# Designing a minibinder for HypA

How can a small protein cover a surface where greasy side chains lie among charged ones and backbone groups need hydrogen-bond partners? This is the problem posed by the hydrogenase maturation factor HypA from Desulfovibrionales.

Target sequence: MHELSIAESLIKIIGEEMAKHGLTKLHSFKIVYGQISAIVPEALETCFEMLTMNTPFAGAKMETQVMPMVVRCRQCGHEFSPSLEERVIMPCPKCTTELGHEIISGRELYIDNIEAE

Starting 89-residue binder: QRKRGNKFMLFKPSQLFVMLLQYADELLEAYGDDEEFEELLREYVEYFRELFAERGLSFEDFFSEEDIEEAFEEVREYIESLEELEERQ

Co-folded model of the target and the binder:
């Protein structure tokens, strides 16, 4: 399961960072995820809660922030945000080139911060 | 204590996966039959090849066979997670 695997990675990374700083109680953390990263936030939160039951991470608040999709036109270099229905054909508003653009942000999932003691 | 930036990257789906998710509803409907699902994925990739060719581009200049295989795996995992989420409701 995609979100379960991601939740397992979350717990590992957060635990390693807390251990490096001698922290034992997790209060909250923020997940930044792309609008097009195919993350289902509710499923991720559910997996995290399930995996952390009866652990020092139990009850920690998952905060989320979504990032928009930004592409760079293959032909002219113009950066723009196509609609979510324009994942395949993405007309550049400047030069009208439709295909081959690079998605330069909005695909990623990462941890932005951790609050612990 | 607060950490910032991308040093904790968890997941970055491929661009071809993002393109295939344009058709997520159809892929979800086909998921119960492995042969139908695989065939549908290949049909969408062939459609992408046609779109590129119509515009004078070679799809293979942008996406390799390895990119296609990776994207297919990403789609399977995503659709599987959607099915699991529905069963929990």
């Amino acid at each position: 399961m995609h979100e379960l695997s991601i939740a397992e990675s979350l717990i590992k990374i957060i635990g390693e960072e807390m251990a490096k700083h001698g922290l034992t109680k997790l209060h909250s953390f923020k997940i930044v995820y792309g609008q097009i990263s195919a993350i289902v936030p509710e499923a991720l939160e559910t997996c995290f809660e399930m995996l952390t039951m009866n652990t020092p991470f139990a009850g920690a608040k998952m905060e989320t922030q979504v990032m928009p999709m930004v592409v760079r036109c293959r032909q002219c270099g113009h950066e723009f945000s196509p609609s979510l229905e324009e994942r395949v054909i993405m007309p550049c508003p400047k030069c009208t080139t439709e295909l081959g653009h690079e998605i330069i942000s909005g695909r990623e999932l990462y941890i932005d911060n951790i609050e612990a003691e | 204590q607060r950490k910032r930036g991308n040093k904790f990257m968890l997941f970055k789906p491929s661009q071809l996966f993002v393109m295939l998710l344009q058709y997520a509803d159809e892929l979800l409907e086909a998921y119960g039959d492995d042969e139908e699902f695989e065939e549908l994925l290949r049909e969408y990739v062939e459609y992408f090849r046609e779109l590129f060719a119509e515009r004078g581009l070679s799809f293979e200049d942008f996406f390799s066979e390895e990119d296609i295989e990776e994207a297919f795996e990403e789609v399977r995992e995503y659709i599987e997670s959607l099915e699991e989420l529905e069963e929990r409701q």

All structures and binding outcomes here are computed, and none has been checked by experiment. Each variant is compared with the parent, the best design so far, and its changes carry forward only if it becomes the new parent.

## The binder's helices and the loop after helix 2

What does V18N do in helix 1?

Prediction: It severely impairs binding. Binder Val18 nestles among target Ile36, Arg87, Ile103 and Arg107, whereas the asparagine variant cannot be placed reliably. Burying an amide among these side chains probably costs too much.

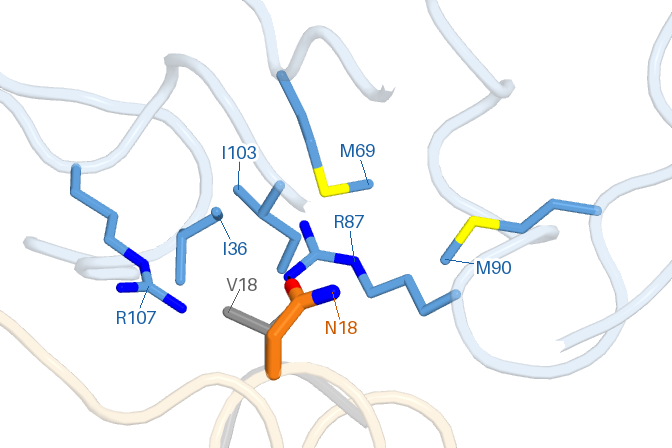
V18N is shown with the old side chain gray, the new one orange, and target residues including Ile36, Arg87, Ile103 and Arg107 blue. The close-ups each come from a single predicted structure, whose polar contacts are dashed; the text follows the consensus of the predictions, so the two can differ.

How does M19Q/L51R fare, across helices 1 and 2?

Prediction: The variant is far less likely to bind, by the model. Binder Met19 and Leu51 normally cover target Val88 and Ile89, and no dependable complex emerges without them. Polar replacements seem ill suited to this patch, though either could be responsible.

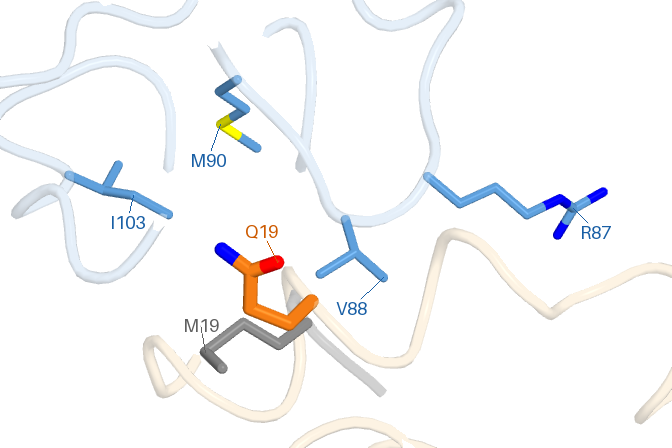
M19Q is shown near target Arg87, Val88, Met90 and Ile103.

What about F52H/E84D, in helices 2 and 3?

Prediction: This is a much poorer predicted binder, with an uncertain placement. The parent's Phe52 rests on target Leu99 and its Glu84 on target Met1. A more polar ring beside leucine is a plausible cause, but is not tested alone.

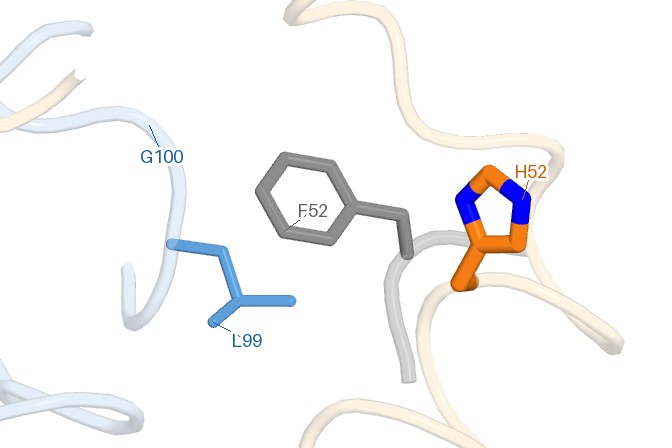
F52H, laid onto the parent's pose, is shown by target Leu99 and Gly100.

Does F62H matter in the loop?

Prediction: Binding is about unchanged. Histidine only grazes target Arg74 and Gly100, which binder Phe62 lies against, so close packing here appears dispensable.

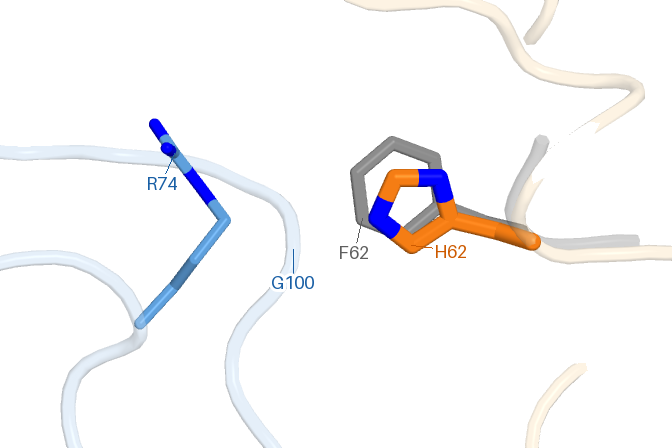
F62H is shown beside target Arg74 and Gly100.

And L57M/F62R, in the same loop?

Prediction: The pair impairs binding. Binder Met57 keeps target Arg74 and reaches Leu99. Binder Arg62 hydrogen-bonds to the target's Gly100 backbone but brings positive charge near Arg74. Repulsion may outweigh the gains, although methionine could share the blame.

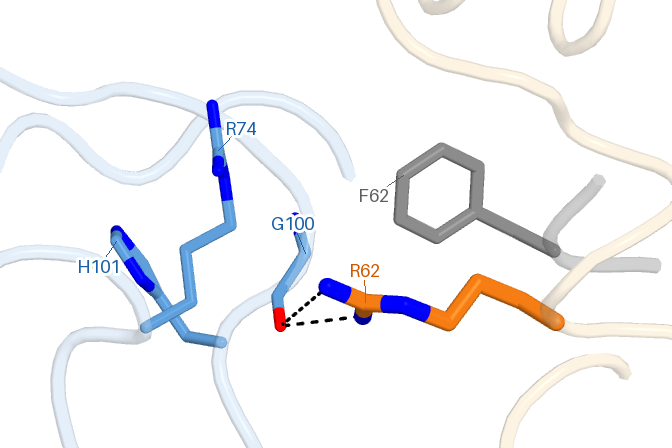
F62R is shown with target Arg74, Gly100 and His101.

What happens with L51Q in helix 2?

Prediction: The variant is about as likely to bind. Glutamine still leans on target Ile89, suggesting that this position tolerates an uncharged polar side chain.

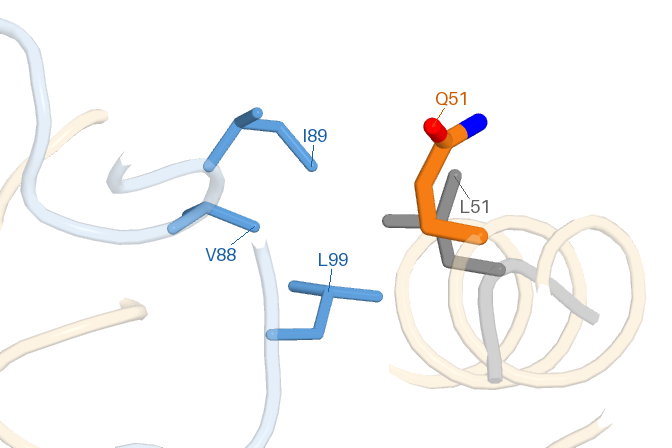
L51Q is shown near target Val88, Ile89 and Leu99.

## The binder's strands and the patch around target Leu99

How does N6Y/L10V fare, in and just before strand 2?

Prediction: Binding changes little. Binder Tyr6 adds hydrogen bonds to target Glu17 and the Asp112 backbone. Binder Val10 loses target Ser9 but keeps its backbone pairing with Leu109. Gains and losses may cancel.

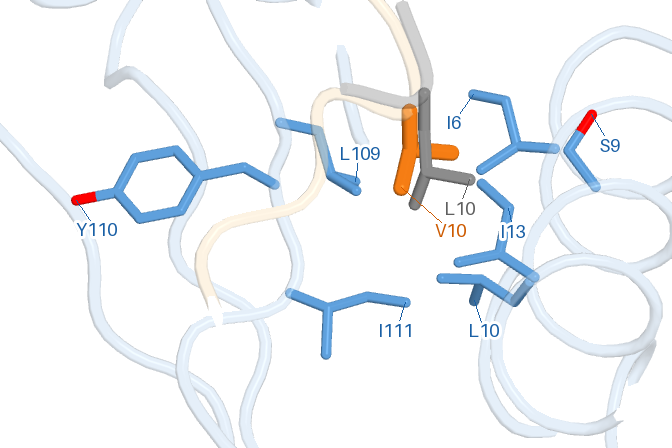
L10V is shown among target Ser9, Leu10, Leu109, Tyr110 and Ile111.

What does K3N/F52Y do, in strand 1 and helix 2?

Prediction: It improves binding, and this variant becomes the parent. Binder position 3 still only brushes target Asn113 and Ile114, while Tyr52 keeps the ring against target Leu99. Binder Leu21 and Leu57 newly meet target Arg87 and Leu99, respectively. These contacts do not reveal which change helps.

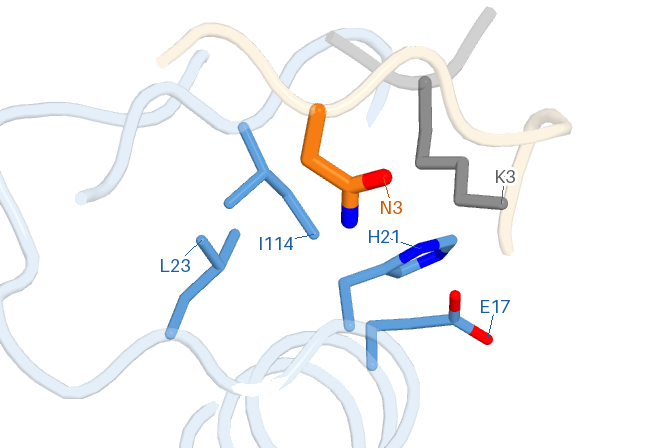
K3N, with the old binder laid onto the new pose, is shown near target Glu17, His21 and Ile114.

How does the binder's loop respond to L57Y?

Prediction: The result is a poorer predicted binder. Leucine spans target Arg74 and Leu99, but tyrosine holds only Leu99, and contacts with target Arg87, Val88 and Arg107 slip elsewhere. The bulky ring may disturb the fit.

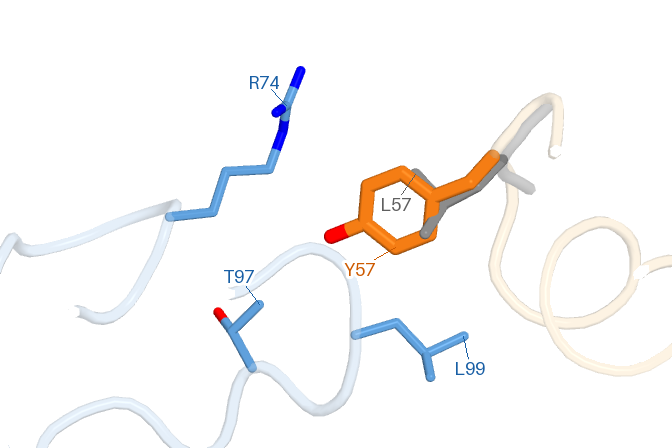
L57Y is shown by target Arg74, Thr97 and Leu99.

What follows from L10N/F62M/L85M, in strand 2, the loop and helix 3?

Prediction: Binding becomes less likely. Binder Asn10 loses leucine's grip on target Leu109, Tyr110 and Ile111, and binder Phe8 loses its backbone bond to Ile111. Binder Met62 hardly reaches the target, while Met85 settles against target Glu42 and Ala43. The loosened strand is the likeliest cause, though it is not isolated.

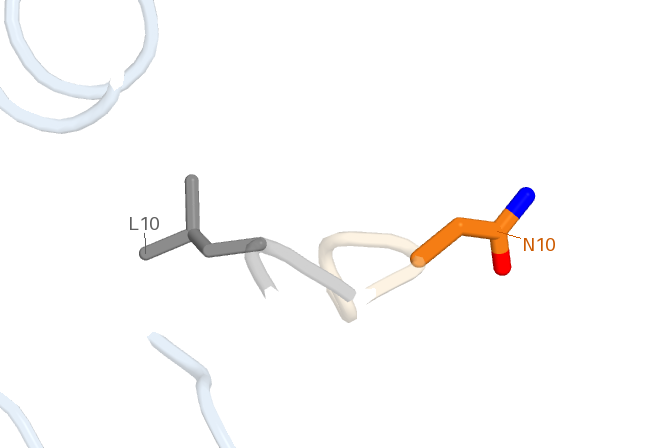
L10N is shown with the old binder laid onto the new pose and no target residue close enough to draw.

What of Q1F/F48H/L51A, in strand 1 and helix 2?

Prediction: Together they impair binding. Binder Phe1 gains target His21, Leu23 and a backbone bond to Ala116. However, binder Ala51 gives up target Ile89, and His48 sets a more polar ring against target Val88. Losses on this hydrophobic patch may outweigh the gains at the tip.

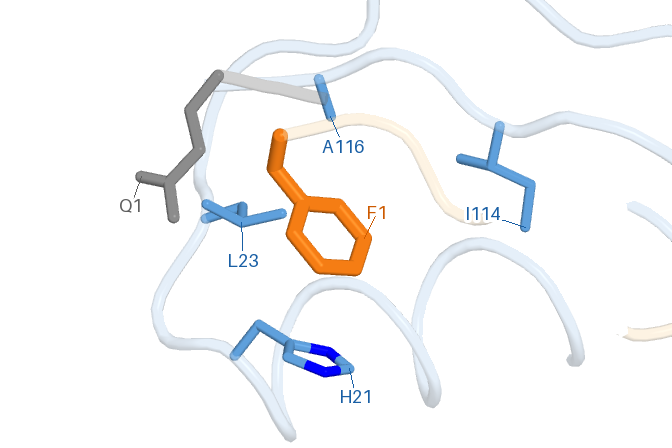
Q1F is shown beside target His21, Leu23, Ile114 and Ala116.

Does Q1V/F17L/E77Q, in strand 1 and helices 1 and 3, make a difference?

Prediction: This is a comparable predicted binder. Binder Val1 engages target Leu23 and Ala116 without evident benefit, while Leu17 and Gln77 preserve contacts with target Ala38 and His2, respectively.

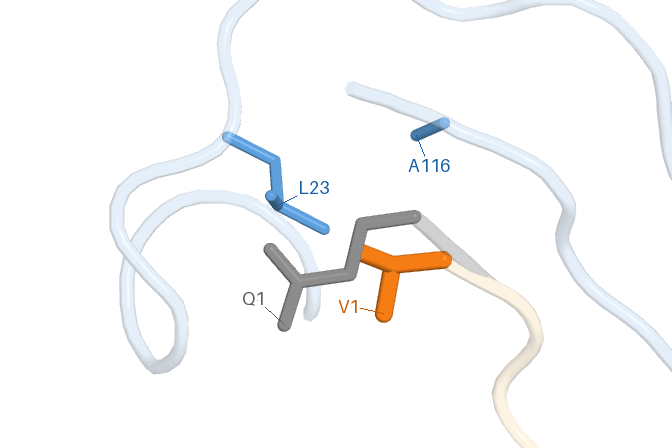
Q1V is shown near target Leu23 and Ala116.

## Strand 2 and helix 1, around target Arg107

What does K12E/L21Q do across these two elements?

Prediction: Binding stays about level. Binder Glu12 forms a salt bridge with target Arg107 but sits near Glu108, apparently trading one repulsion for another. Binder Gln21 replaces packing against target Arg87 with a hydrogen bond.

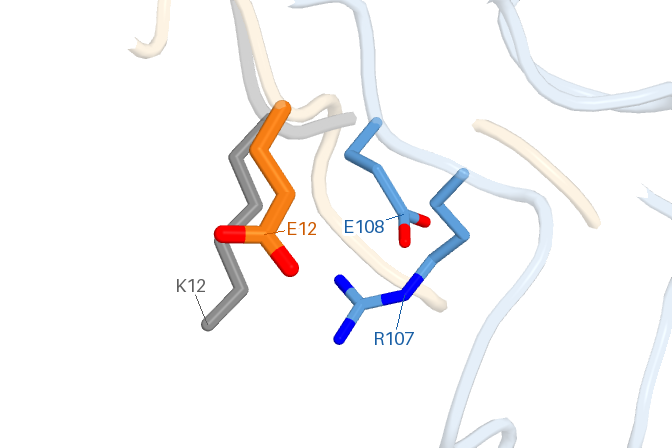
K12E is shown with target Arg107 and Glu108.

What about F11Y alone, in strand 2?

Prediction: The model finds binding about equally likely. The ring exchanges target His2 for Met1 and the backbone bond to target Leu109 persists, so the added hydroxyl seems tolerated.

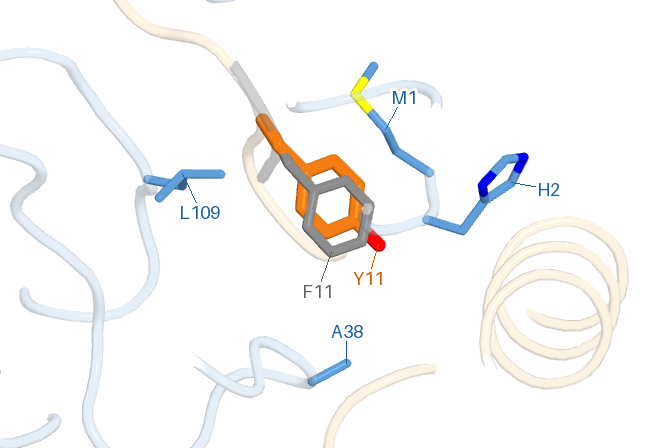
F11Y is shown near target Met1, His2, Ala38 and Leu109.

And P13A/E77D, just after strand 2 and in helix 3?

Prediction: There is no appreciable effect on binding. Alanine has the backbone NH that proline lacks, and gains a backbone bond with target Arg107. The shorter binder Asp77 nearly loses target His2, possibly offsetting this.

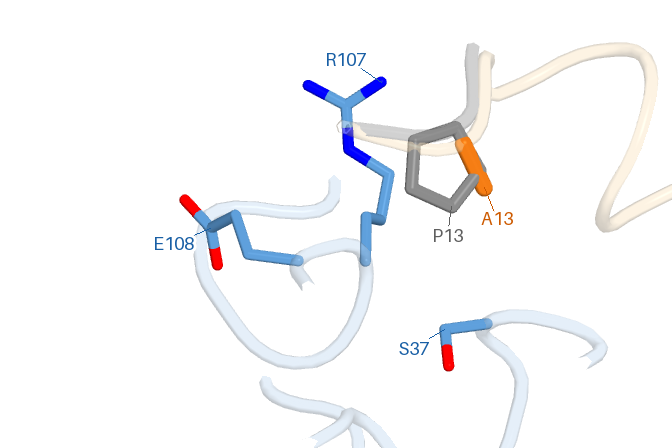
P13A is shown beside target Ser37, Arg107 and Glu108.

What happens when F11Y/P13A/L21Q are combined?

Prediction: They give a better predicted binder, which becomes the parent. Binder Tyr11 adds target Ile6 and Ile39, Ala13 pairs with the target's Arg107 backbone, and Gln21 hydrogen-bonds to target Arg87 and the Ile36 backbone. Each change appears earlier in a neutral variant, so small gains may add up, or earlier companion changes may have masked them.

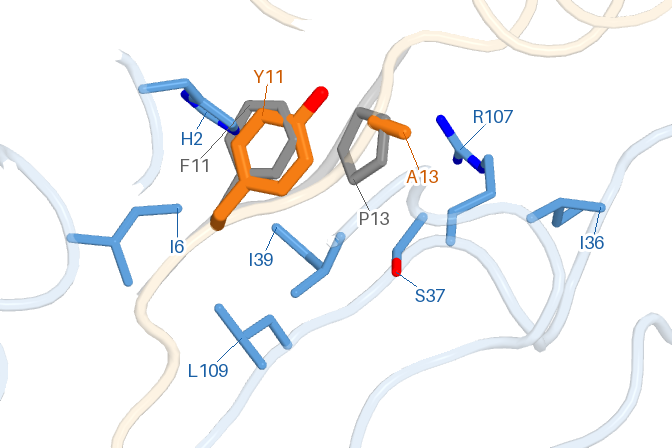
F11Y and P13A are shown among target Ile6, Ser37, Ile39, Arg107 and Leu109.

How does S14W/Q21W fare, before and within helix 1?

Prediction: Binding is greatly impaired. Binder Trp14 lies against target Arg107, but Trp21 forfeits both of glutamine's hydrogen bonds. The binder shifts, losing backbone bonds to target Ile114 and Ala116. One or both rings are probably too large.

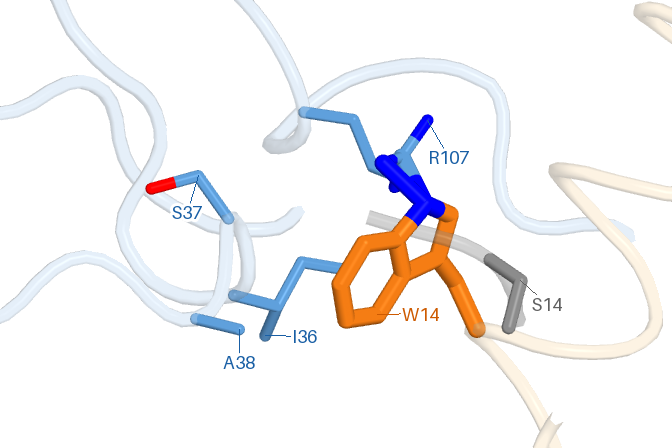
S14W is shown near target Ile36, Ser37, Ala38 and Arg107.

What does Q15P do at the start of helix 1?

Prediction: The variant is more likely to bind, by the model, and is kept. Proline rests on target Arg107, giving up glutamine's contacts with target Ile103 and the His101 backbone. Contacts alone do not explain the gain; proline often suits a helix's first turn and may steady it.

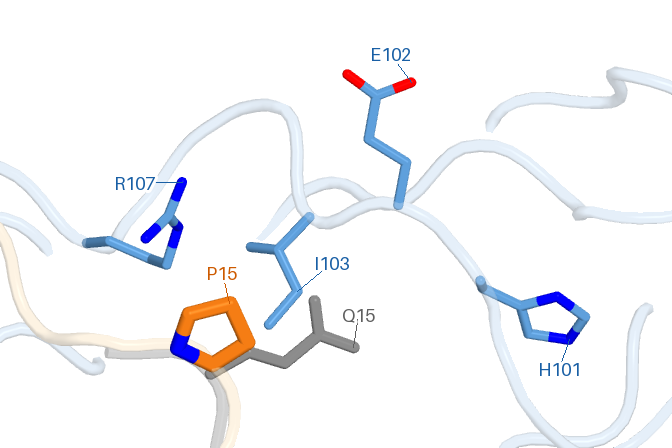
Q15P is shown by target His101, Ile103 and Arg107.

## The whole interface

The best design carries K3N/F11Y/P13A/Q15P/L21Q/F52Y. It is a far better predicted binder than the start, with a confidently modelled interface.

Final sequence: QRNRGNKFMLYKASPLFVMLQQYADELLEAYGDDEEFEELLREYVEYFRELYAERGLSFEDFFSEEDIEEAFEEVREYIESLEELEERQ

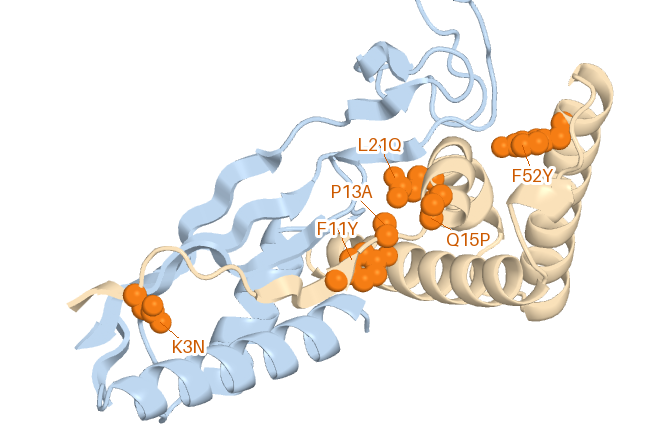
The final complex has the target in pale blue, the binder in pale orange and the changed side chains as orange spheres.

The predictions favor a binder strand paired with target Leu109 and Ile111, carrying largely hydrophobic side chains at positions 8, 10 and 11. They favor Tyr11, Ala13 and hydrogen-bonding Gln21 as a set, with Pro15 opening the helix. Binder Val18 supplies compact nonpolar packing, Met19 and Phe48 cover target Val88, and Tyr52 and Leu57 cover target Leu99.

They disfavor asparagine at binder position 18 and tyrosine at 57. Less certainly, because the changes come in groups, they argue against asparagine at 10, more polar residues at 19 and 48, histidine at 52, arginine at 62 beside target Arg74, and tryptophan at 14 or 21. Extra contacts count for little in these predictions when they come at the cost of strand pairing or hydrophobic packing.